Antibody Substitutions at the Surface of a Rhodococcus Cold-Shock Protein

The surface that this antibody Fv covers on a Rhodococcus cold-shock protein is formed by β-strands and their adjoining loops, with exposed aromatic and leucine side chains lying among acidic residues. All structures and outcomes here are computed rather than measured, each effect coming from a comparison of predicted interfaces.

Target sequence: MEHGVVLWFDAGLGHGFIRDDDGTEILVHYSQIDGSGYRFLTGGQRVRFEIGYGIFGRHAVNVQVC

Starting Fv: VH: QVQLVQSGAEVKKPGASVKVSCKGSGYSIKKDSIHWVRQAPGQRLEWIGEIFAKFESKKYNQKFKGRVTLTVDISASTAYMELSSLRSEDTAVYYCARSRRVGPLLLLDIWGQGTLVTVSS VL: DVVMTQSPLSLPVTPGEPASISCRSSQSLLSSLGDNLLNWYLQKPGQSPQLLIYGASNRASGVPDRFSGSGSGTDFTLKISRVEAEDVGVYYCMQSLHDPITFGQGTKVEIK

Here is the predicted structure of the unmutated complex.
Amino acid sequence: MEHGVVLWFDAGLGHGFIRDDDGTEILVHYSQIDGSGYRFLTGGQRVRFEIGYGIFGRHAVNVQVC
Amino acid sequence: QVQLVQSGAEVKKPGASVKVSCKGSGYSIKKDSIHWVRQAPGQRLEWIGEIFAKFESKKYNQKFKGRVTLTVDISASTAYMELSSLRSEDTAVYYCARSRRVGPLLLLDIWGQGTLVTVSS
Amino acid sequence: DVVMTQSPLSLPVTPGEPASISCRSSQSLLSSLGDNLLNWYLQKPGQSPQLLIYGASNRASGVPDRFSGSGSGTDFTLKISRVEAEDVGVYYCMQSLHDPITFGQGTKVEIK
């Protein structure tokens, strides 16, 4: 379980980046945001997540706003 | 050297379509967004939209939604902008530009040379 | 759309003298993280725009230190401490916090 802050998220493009507590920037796709209905993040939100690997490379999965 | 090279000037009649290409060299196009911006004679720069090649996700200025289509061919390292139903007020120089992020900051740091599109009857 | 208003629209300058360009936005450009998403571009005659300043105050690579940017929120300034002949062209501010991305009208800087 990792923690970080949302650097930016573009709801129109469906992706953004999280900076984890170690300063590493991690891609987040809207499909990995935990929740129902409309899925997006806002810059400055504190999040918890896991690291996944797939077609898009290293990225955040199971992203939840704290 | 990193550069974006655009297709040549076009002359079109009202009602036609135009497709401008933007070929990247010296870097990987799939990791960045390509933006499209136009400048009509004597007018300010006007943002048209962007495409993020990795996800093929697109965002359009609502002014152009329904008339503009952005595409990318990752294997050819080329982005395309197609504008349909051309009108005389679409006469402009059309630029592509690469964006990068520095933290949350967006930079349009590499621009193509521009493509003049002239719409006249 | 966020309206970007530049002043002045025309700025004739004597070489070696300072120049100052104002950009005001109709909405705040300050992000929730405290960054201003305001960039400055120079379009030299016959050329594409080139990035000068990003994040209100950060010089892009290769940009001389006579260029400086300042401001926050809705009011921003680009200063050229001593104008050189190569600095002529049209300067644009651009905001990227709000959709759609919008530009100012441009400020034409020319040697008198």
């Amino acid at each position: 379980m990792e923690h970080g802050v949302v650097l930016w998220f573009d709801a129109g493009l469906g992706h953004g980046f999280i900076r984890d507590d170690d300063g590493t920037e991690i891609l987040v796709h809207y499909s990995q945001i935990d929740g129902s209905g409309y899925r997006f993040l806002t810059g400055g939100q504190r999040v918890r997540f896991e690291i996944g690997y797939g077609i898009f490379g290293r990225h955040a999965v199971n992203v939840q706003v704290c | 050297q990193v550069q974006l090279v655009q297709s040549g000037a076009e002359v079109k009649k009202p009602g036609a379509s135009v497709k401008v290409s933007c070929k990247g060299s010296g870097y990987s196009i799939k990791k960045d967004s390509i933006h499209w911006v136009r400048q009509a004679p004597g007018q300010r720069l006007e943002w048209i939209g962007e495409i993020f090649a990795k996800f093929e996700s697109k965002k359009y200025n609502q002014k152009f939604k329904g008339r503009v289509t952005l595409t990318v061919d990752i294997s050819a390292s080329t982005a395309y902008m197609e504008l349909s139903s051309l009108r005389s007020e679409d006469t402009a120089v059309y630029y592509c530009a690469r964006s990068r992020r520095v933290g949350p900051l967006l930079l349009l740091d590499i621009w193509g040379q521009g493509t003049l599109v002239t719409v006249s009857s | 759309d966020v309206v970007m208003t530049q002043s002045p629209l025309s700025l004739p300058v004597t070489p070696g003298e300072p120049a100052s360009i104002s950009c005001r936005s109709s909405q705040s450009l300050l992000s929730s993280l405290g960054d201003n998403l305001l960039n400055w571009y120079l379009q030299k005659p016959g050329q594409s725009p080139q990035l000068l300043i990003y994040g209100a105050s950060n010089r892009a690579s290769g940009v001389p230190d006579r260029f400086s940017g300042s401001g926050s929120g809705t009011d921003f300034t680009l200063k050229i401490s001593r104008v050189e002949a190569e600095d002529v062209g049209v300067y644009y501010c651009m905001q990227s916090l709000h959709d759609p991305i919008t530009f100012g009208q441009g400020t034409k800087v020319e040697i008198k």

HC and LC mark the binder's heavy and light chains, each numbered sequentially. In the starting model, CDR-H2 places HC F52, K54 and F55 against a patch formed by target H15, L27, H29 and F56, while HC S57 and K59 meet the stretch from target D10 to L13. CDR-H3 reaches target L7 and W8, and CDR-L1 meets target L7, G43 and G44. Each candidate is made from the best design so far, called the parent, and compared with it.

The first candidate, HC F52→P / HC S57→F / LC S32→L, is expected to be a much weaker binder. In the parent, HC F52 rests on target H15, while HC S57 and LC S32 hydrogen-bond to the target backbone at L13 and G43, respectively. The candidate has no reliable bound pose. Losing a ring or replacing small polar residues with bulky ones could be responsible, but the effects cannot be separated.

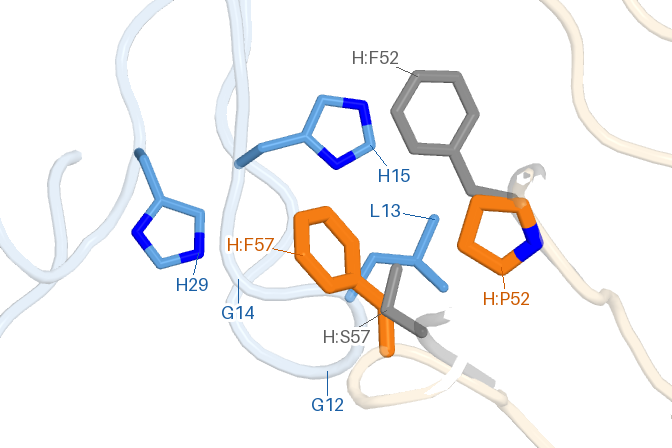
HC S57→F / HC F52→P on the parent's pose near target L13 and H15, with old side chains gray, new ones orange and target residues blue. Only one of the repeated predictions is pictured each time, with dashes for its possible hydrogen bonds; the discussion ignores those that don't recur across predictions.

HC F55→N / HC P104→I / LC L33→H is expected to reduce affinity sharply. HC F55 ordinarily lies against target H15, L27, H29 and F56, and both HC P104 and LC L33 touch target L7. No dependable complex emerges after the change, perhaps because two hydrophobic contacts pass to more polar residues while CDR-H3 loses a stiffening proline.

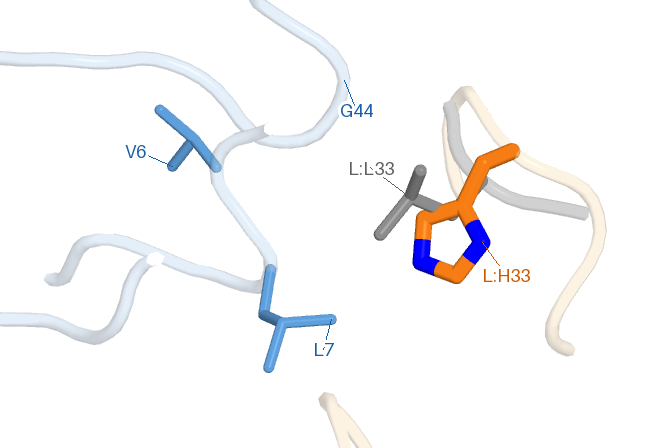
LC L33→H on the parent's pose, beside target V6, L7 and G44.

With HC F52→Y / LC S32→G / LC L97→Q, the Fv is expected to be a stronger binder, and it becomes the parent. The tyrosine preserves aromatic packing against target H15 while adding a hydroxyl. LC G32 gives up the hydrogen bond to target G43 and only grazes G43 and G44, and LC position 97, in CDR-L3, has no persistent contact before or after. These contacts do not explain the gain.

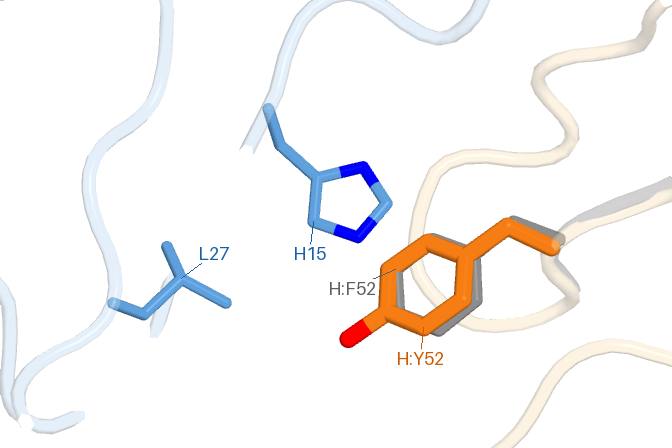
HC F52→Y beside target H15 and L27.

HC K54→F / LC S31→D / LC S96→V is expected to enhance affinity, and all three substitutions are carried forward. HC K54 lies against target F56 and hydrogen-bonds to its backbone; the phenylalanine loses that bond but keeps the packing. Pairing two aromatic rings plausibly suits this target loop. Neither LC position makes lasting contact in either form, although an indirect contribution remains possible.

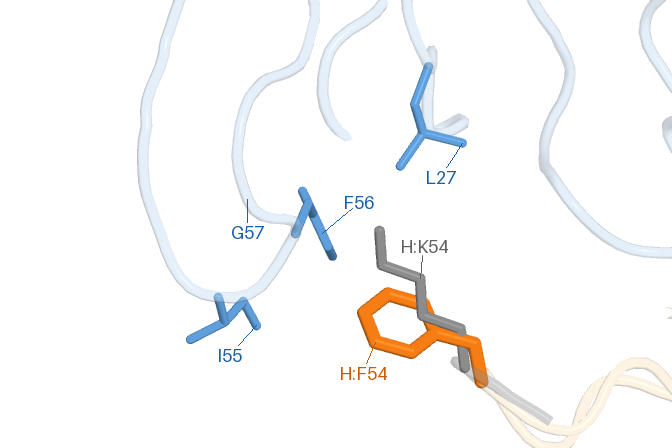
HC K54→F with target L27, I55 and F56.

The single substitution HC K59→M is expected to give a far weaker binder. This CDR-H2 lysine runs along target D10, G12 and L13 and forms a salt bridge with D10. Methionine is similarly long and flexible but uncharged, and the candidate cannot be placed with confidence. The positive charge therefore appears important, perhaps especially because the acidic HC E50 and LC D99 also lie near target D10.

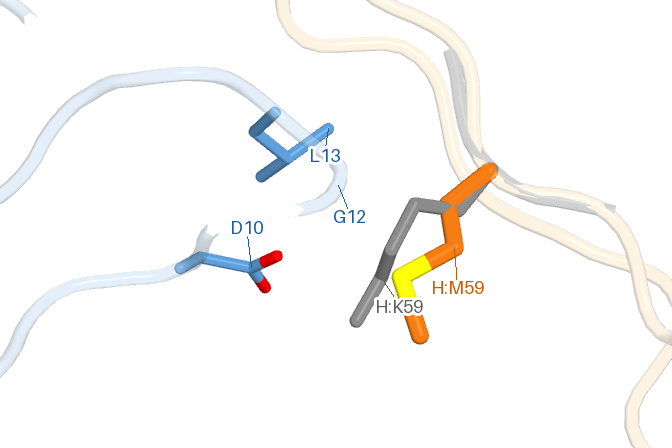
HC K59→M on the parent's pose, near target D10, G12 and L13.

For HC F55→V, the expected result is a large reduction in affinity. Valine still touches target H15 and F56 but loses the phenylalanine's contacts with target L27 and H29. Since nothing else changes, hydrophobic character alone seems insufficient here: a short, branched side chain apparently cannot span the patch as the ring does.

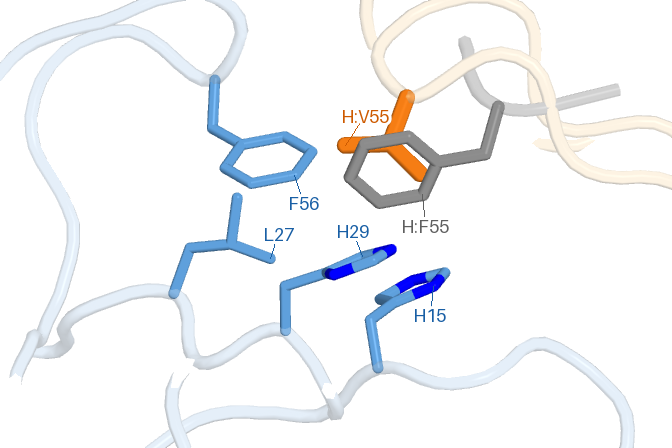
HC F55→V among target H15, L27, H29 and F56.

The candidate carrying LC L33→N is expected to be a much weaker binder. The CDR-L1 leucine sits against target L7 and G44, whereas asparagine leaves the binding mode uncertain. The two side chains are of broadly similar size, which suggests that a polar amide is a poor partner for the nonpolar surface of target L7.

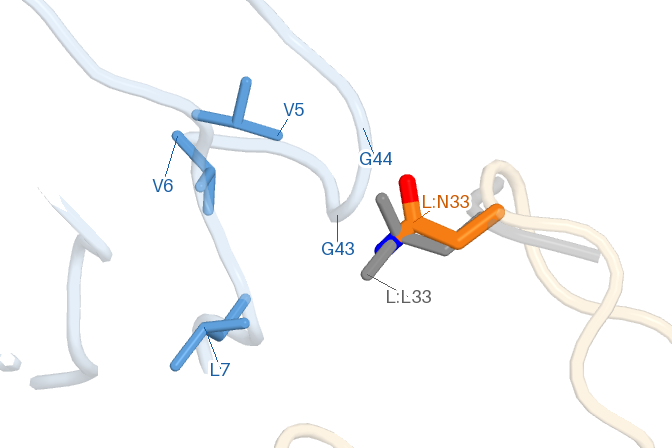
LC L33→N on the parent's pose, near target L7, G43 and G44.

HC F54→A / LC G32→S / LC V96→S is expected to reduce affinity. Alanine still meets target F56, the restored LC S32 regains its hydrogen bond to the backbone of target G43, and LC position 96 remains without stable contact. A smaller surface against target F56 is a plausible cause, though it is not isolated. Recovering the hydrogen bond is not enough to offset the loss.

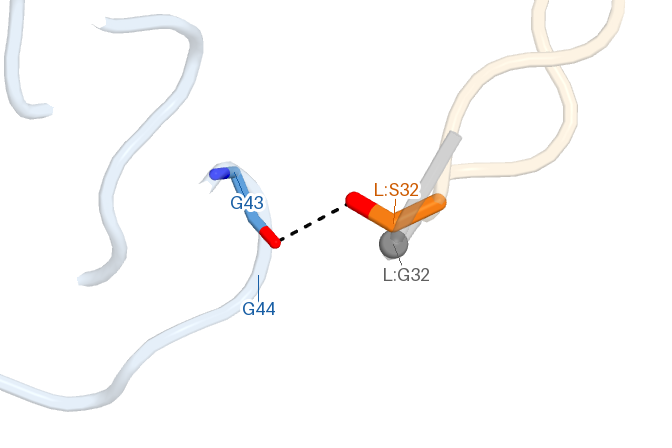
LC G32→S beside target G43 and G44.

Combining HC F55→L / HC G103→R / HC P104→D is expected to weaken binding greatly. Leucine removes the ring from the patch around target H15. In CDR-H3, charged residues replace a glycine that skims target L7, W8, R19 and E25 and a proline that rests on target L7. No trustworthy pose results, and any of the three substitutions could be the cause.

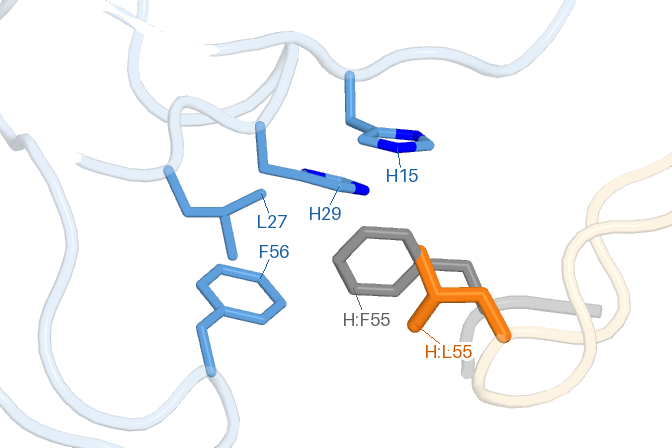
HC F55→L on the parent's pose, among target H15, L27, H29 and F56.

On its own, HC G103→K is expected to reduce affinity severely. The glycine makes only glancing contact, and although lysine could in principle pair with target E25, the candidate finds no well-defined position. There may be too little room for a side chain, target R19 may repel the charge, or the loop may need a backbone conformation that favors glycine.

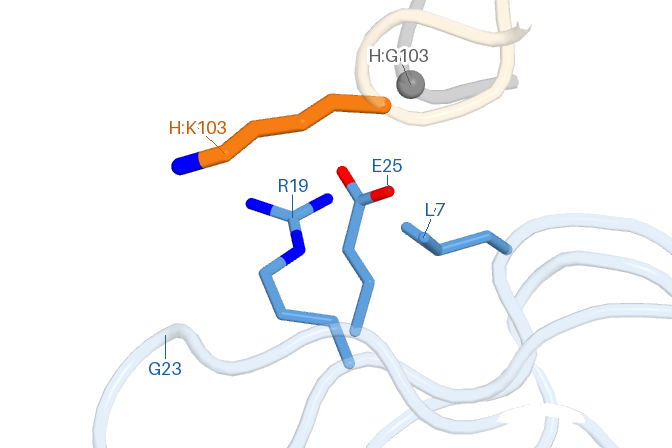
HC G103→K near target L7, R19 and E25.

HC Y52→F / HC F54→G / HC F55→Y is expected to yield a far weaker binder. The parent's three rings cover target H15, L27, H29 and F56, but the candidate's contacts cannot be assigned reliably. Phenylalanine at HC 52 is compatible with the starting pose, so suspicion falls more on the missing side chain at HC 54 or the added hydroxyl at HC 55.

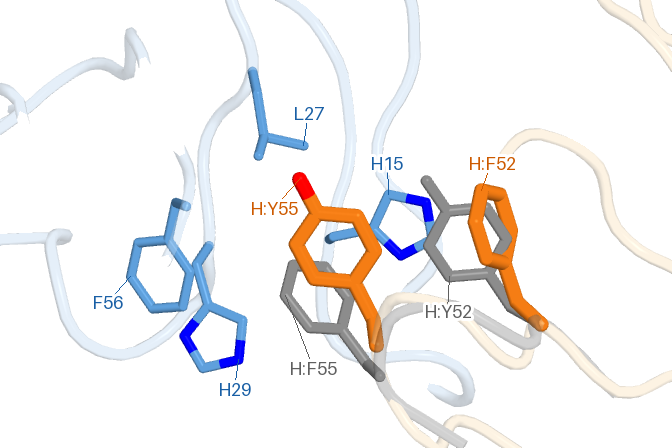
HC F55→Y / HC Y52→F on the parent's pose, with target H15, L27, H29 and F56.

With HC Y52→N / HC F55→V / HC G103→Y, affinity is expected to fall steeply. Both rings against target H15 disappear, a bulky residue replaces the CDR-H3 glycine, and no convincing complex is predicted. The valine is already very unfavorable alone, so this candidate says little about the other two substitutions.

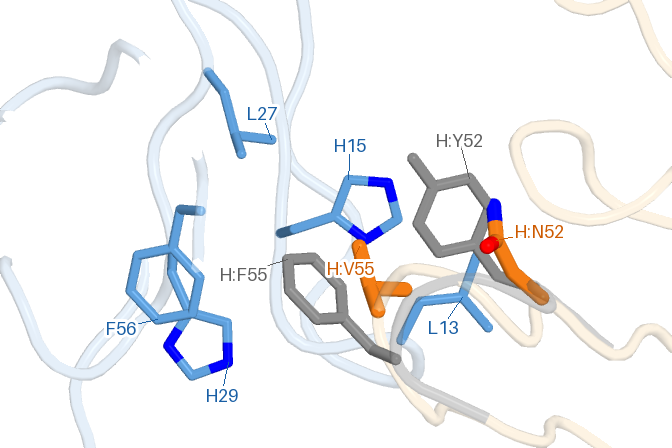
HC F55→V / HC Y52→N on the parent's pose, near target H15, L27, H29 and F56.

HC R101→Y is expected to make the Fv a much weaker binder. The CDR-H3 arginine lies against target W8, while the tyrosine variant has no settled pose. Arginine's flat, positively charged end can interact favorably with a tryptophan ring, and a neutral, less flexible aromatic side chain may be unable to reproduce that arrangement.

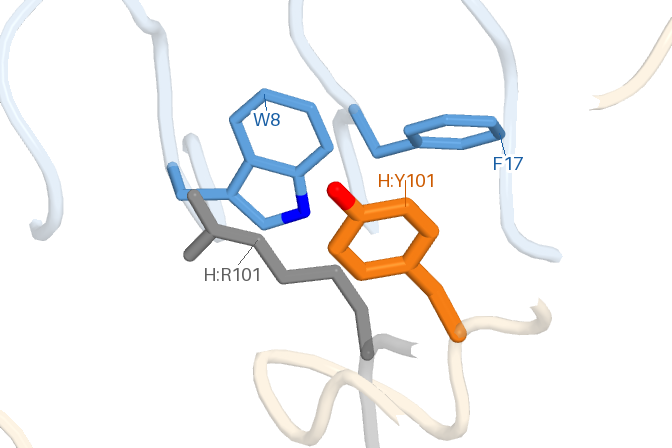
HC R101→Y beside target W8 and F17.

From HC S57→Y / HC K59→N / HC R101→K, a large loss of affinity is expected. The substitutions remove the serine bonded to target L13, the lysine paired with target D10 and the arginine on target W8, leaving the pose unresolved. Loss of the salt bridge would agree with the methionine result, so whether lysine can serve at HC 101 remains open.

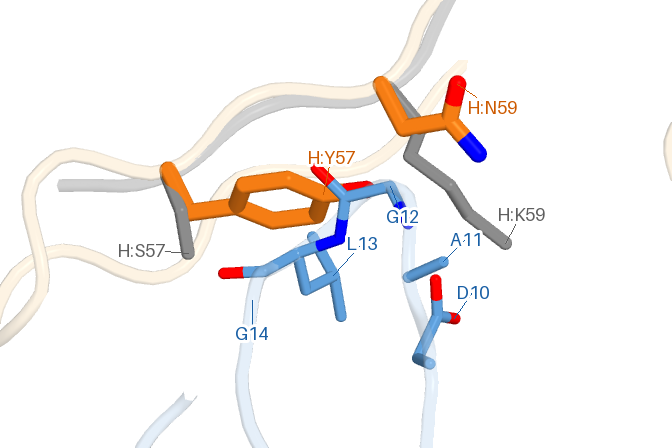
HC S57→Y / HC K59→N on the parent's pose, along target D10, G12 and L13.

The HC Y52→N / HC P104→S / LC G32→P candidate is expected to bind far more weakly. Small polar residues replace those resting on target H15 and L7, and proline constrains the backbone where CDR-L1 brushes target G43 and G44. Lost packing and altered loop shape are both plausible, but there is no reliable pose to distinguish them.

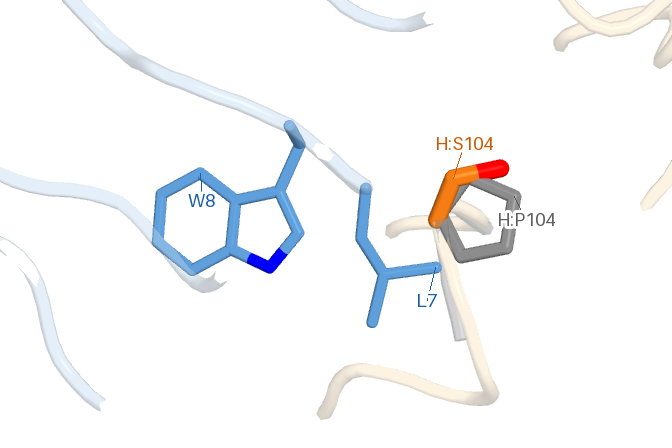
HC P104→S on the parent's pose, beside target L7 and W8.

LC D35→E is expected to enhance affinity, and the substitution is retained. It lengthens a CDR-L1 side chain by one methylene group while preserving the charge. Neither residue touches the target consistently, so the contacts offer no explanation, although an effect on the loop carrying LC L33 is conceivable.

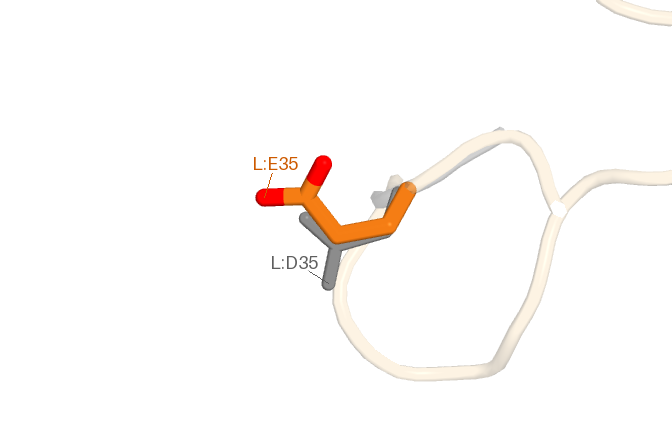
LC D35→E, with no target residue close enough to be drawn.

The best design overall thus carries HC F52→Y / HC K54→F / LC S31→D / LC S32→G / LC D35→E / LC S96→V / LC L97→Q. It is expected to be a much stronger binder than the starting Fv, and its interface is predicted with moderate confidence.

Final Fv: VH: QVQLVQSGAEVKKPGASVKVSCKGSGYSIKKDSIHWVRQAPGQRLEWIGEIYAFFESKKYNQKFKGRVTLTVDISASTAYMELSSLRSEDTAVYYCARSRRVGPLLLLDIWGQGTLVTVSS VL: DVVMTQSPLSLPVTPGEPASISCRSSQSLLDGLGENLLNWYLQKPGQSPQLLIYGASNRASGVPDRFSGSGSGTDFTLKISRVEAEDVGVYYCMQVQHDPITFGQGTKVEIK

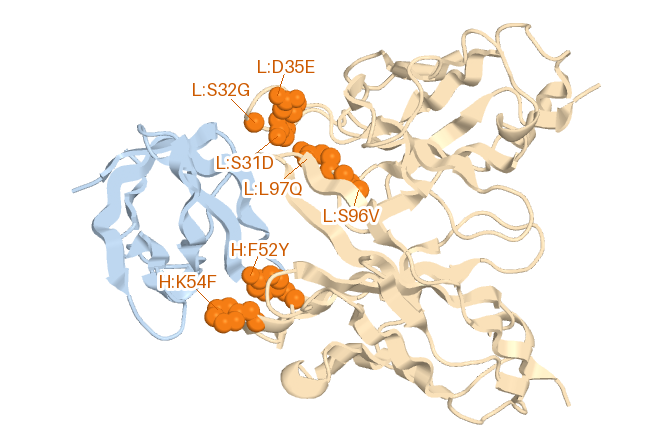
The whole final complex, with the target pale blue, the binder pale orange and side chains that differ from the start as orange spheres.

Against this target, the predictions favor an aromatic CDR-H2 over target H15, L27, H29 and F56. HC F55 spans that patch, flanked by HC Y52 on target H15 and HC F54 on target F56, although the flanking residues are supported only by combined substitutions. Single substitutions give firmer evidence for phenylalanine at HC 55, a positive charge at HC 59 facing target D10, arginine at HC 101 on target W8, a hydrophobic residue at LC 33 against target L7, and glycine at HC 103. Glutamate is preferred to aspartate at LC 35, for reasons that remain unclear.

The predictions disfavor shrinking the CDR-H2 rings, neutralizing either basic contact, making the partners of target L7 polar, or adding bulk at HC 103. HC S57 and HC P104 are prudently kept, since every candidate replacing them fares much worse, though always alongside other changes. By contrast, the hydrogen bonds to the target backbone at G43 and F56 can be given up in designs whose predicted affinity rises.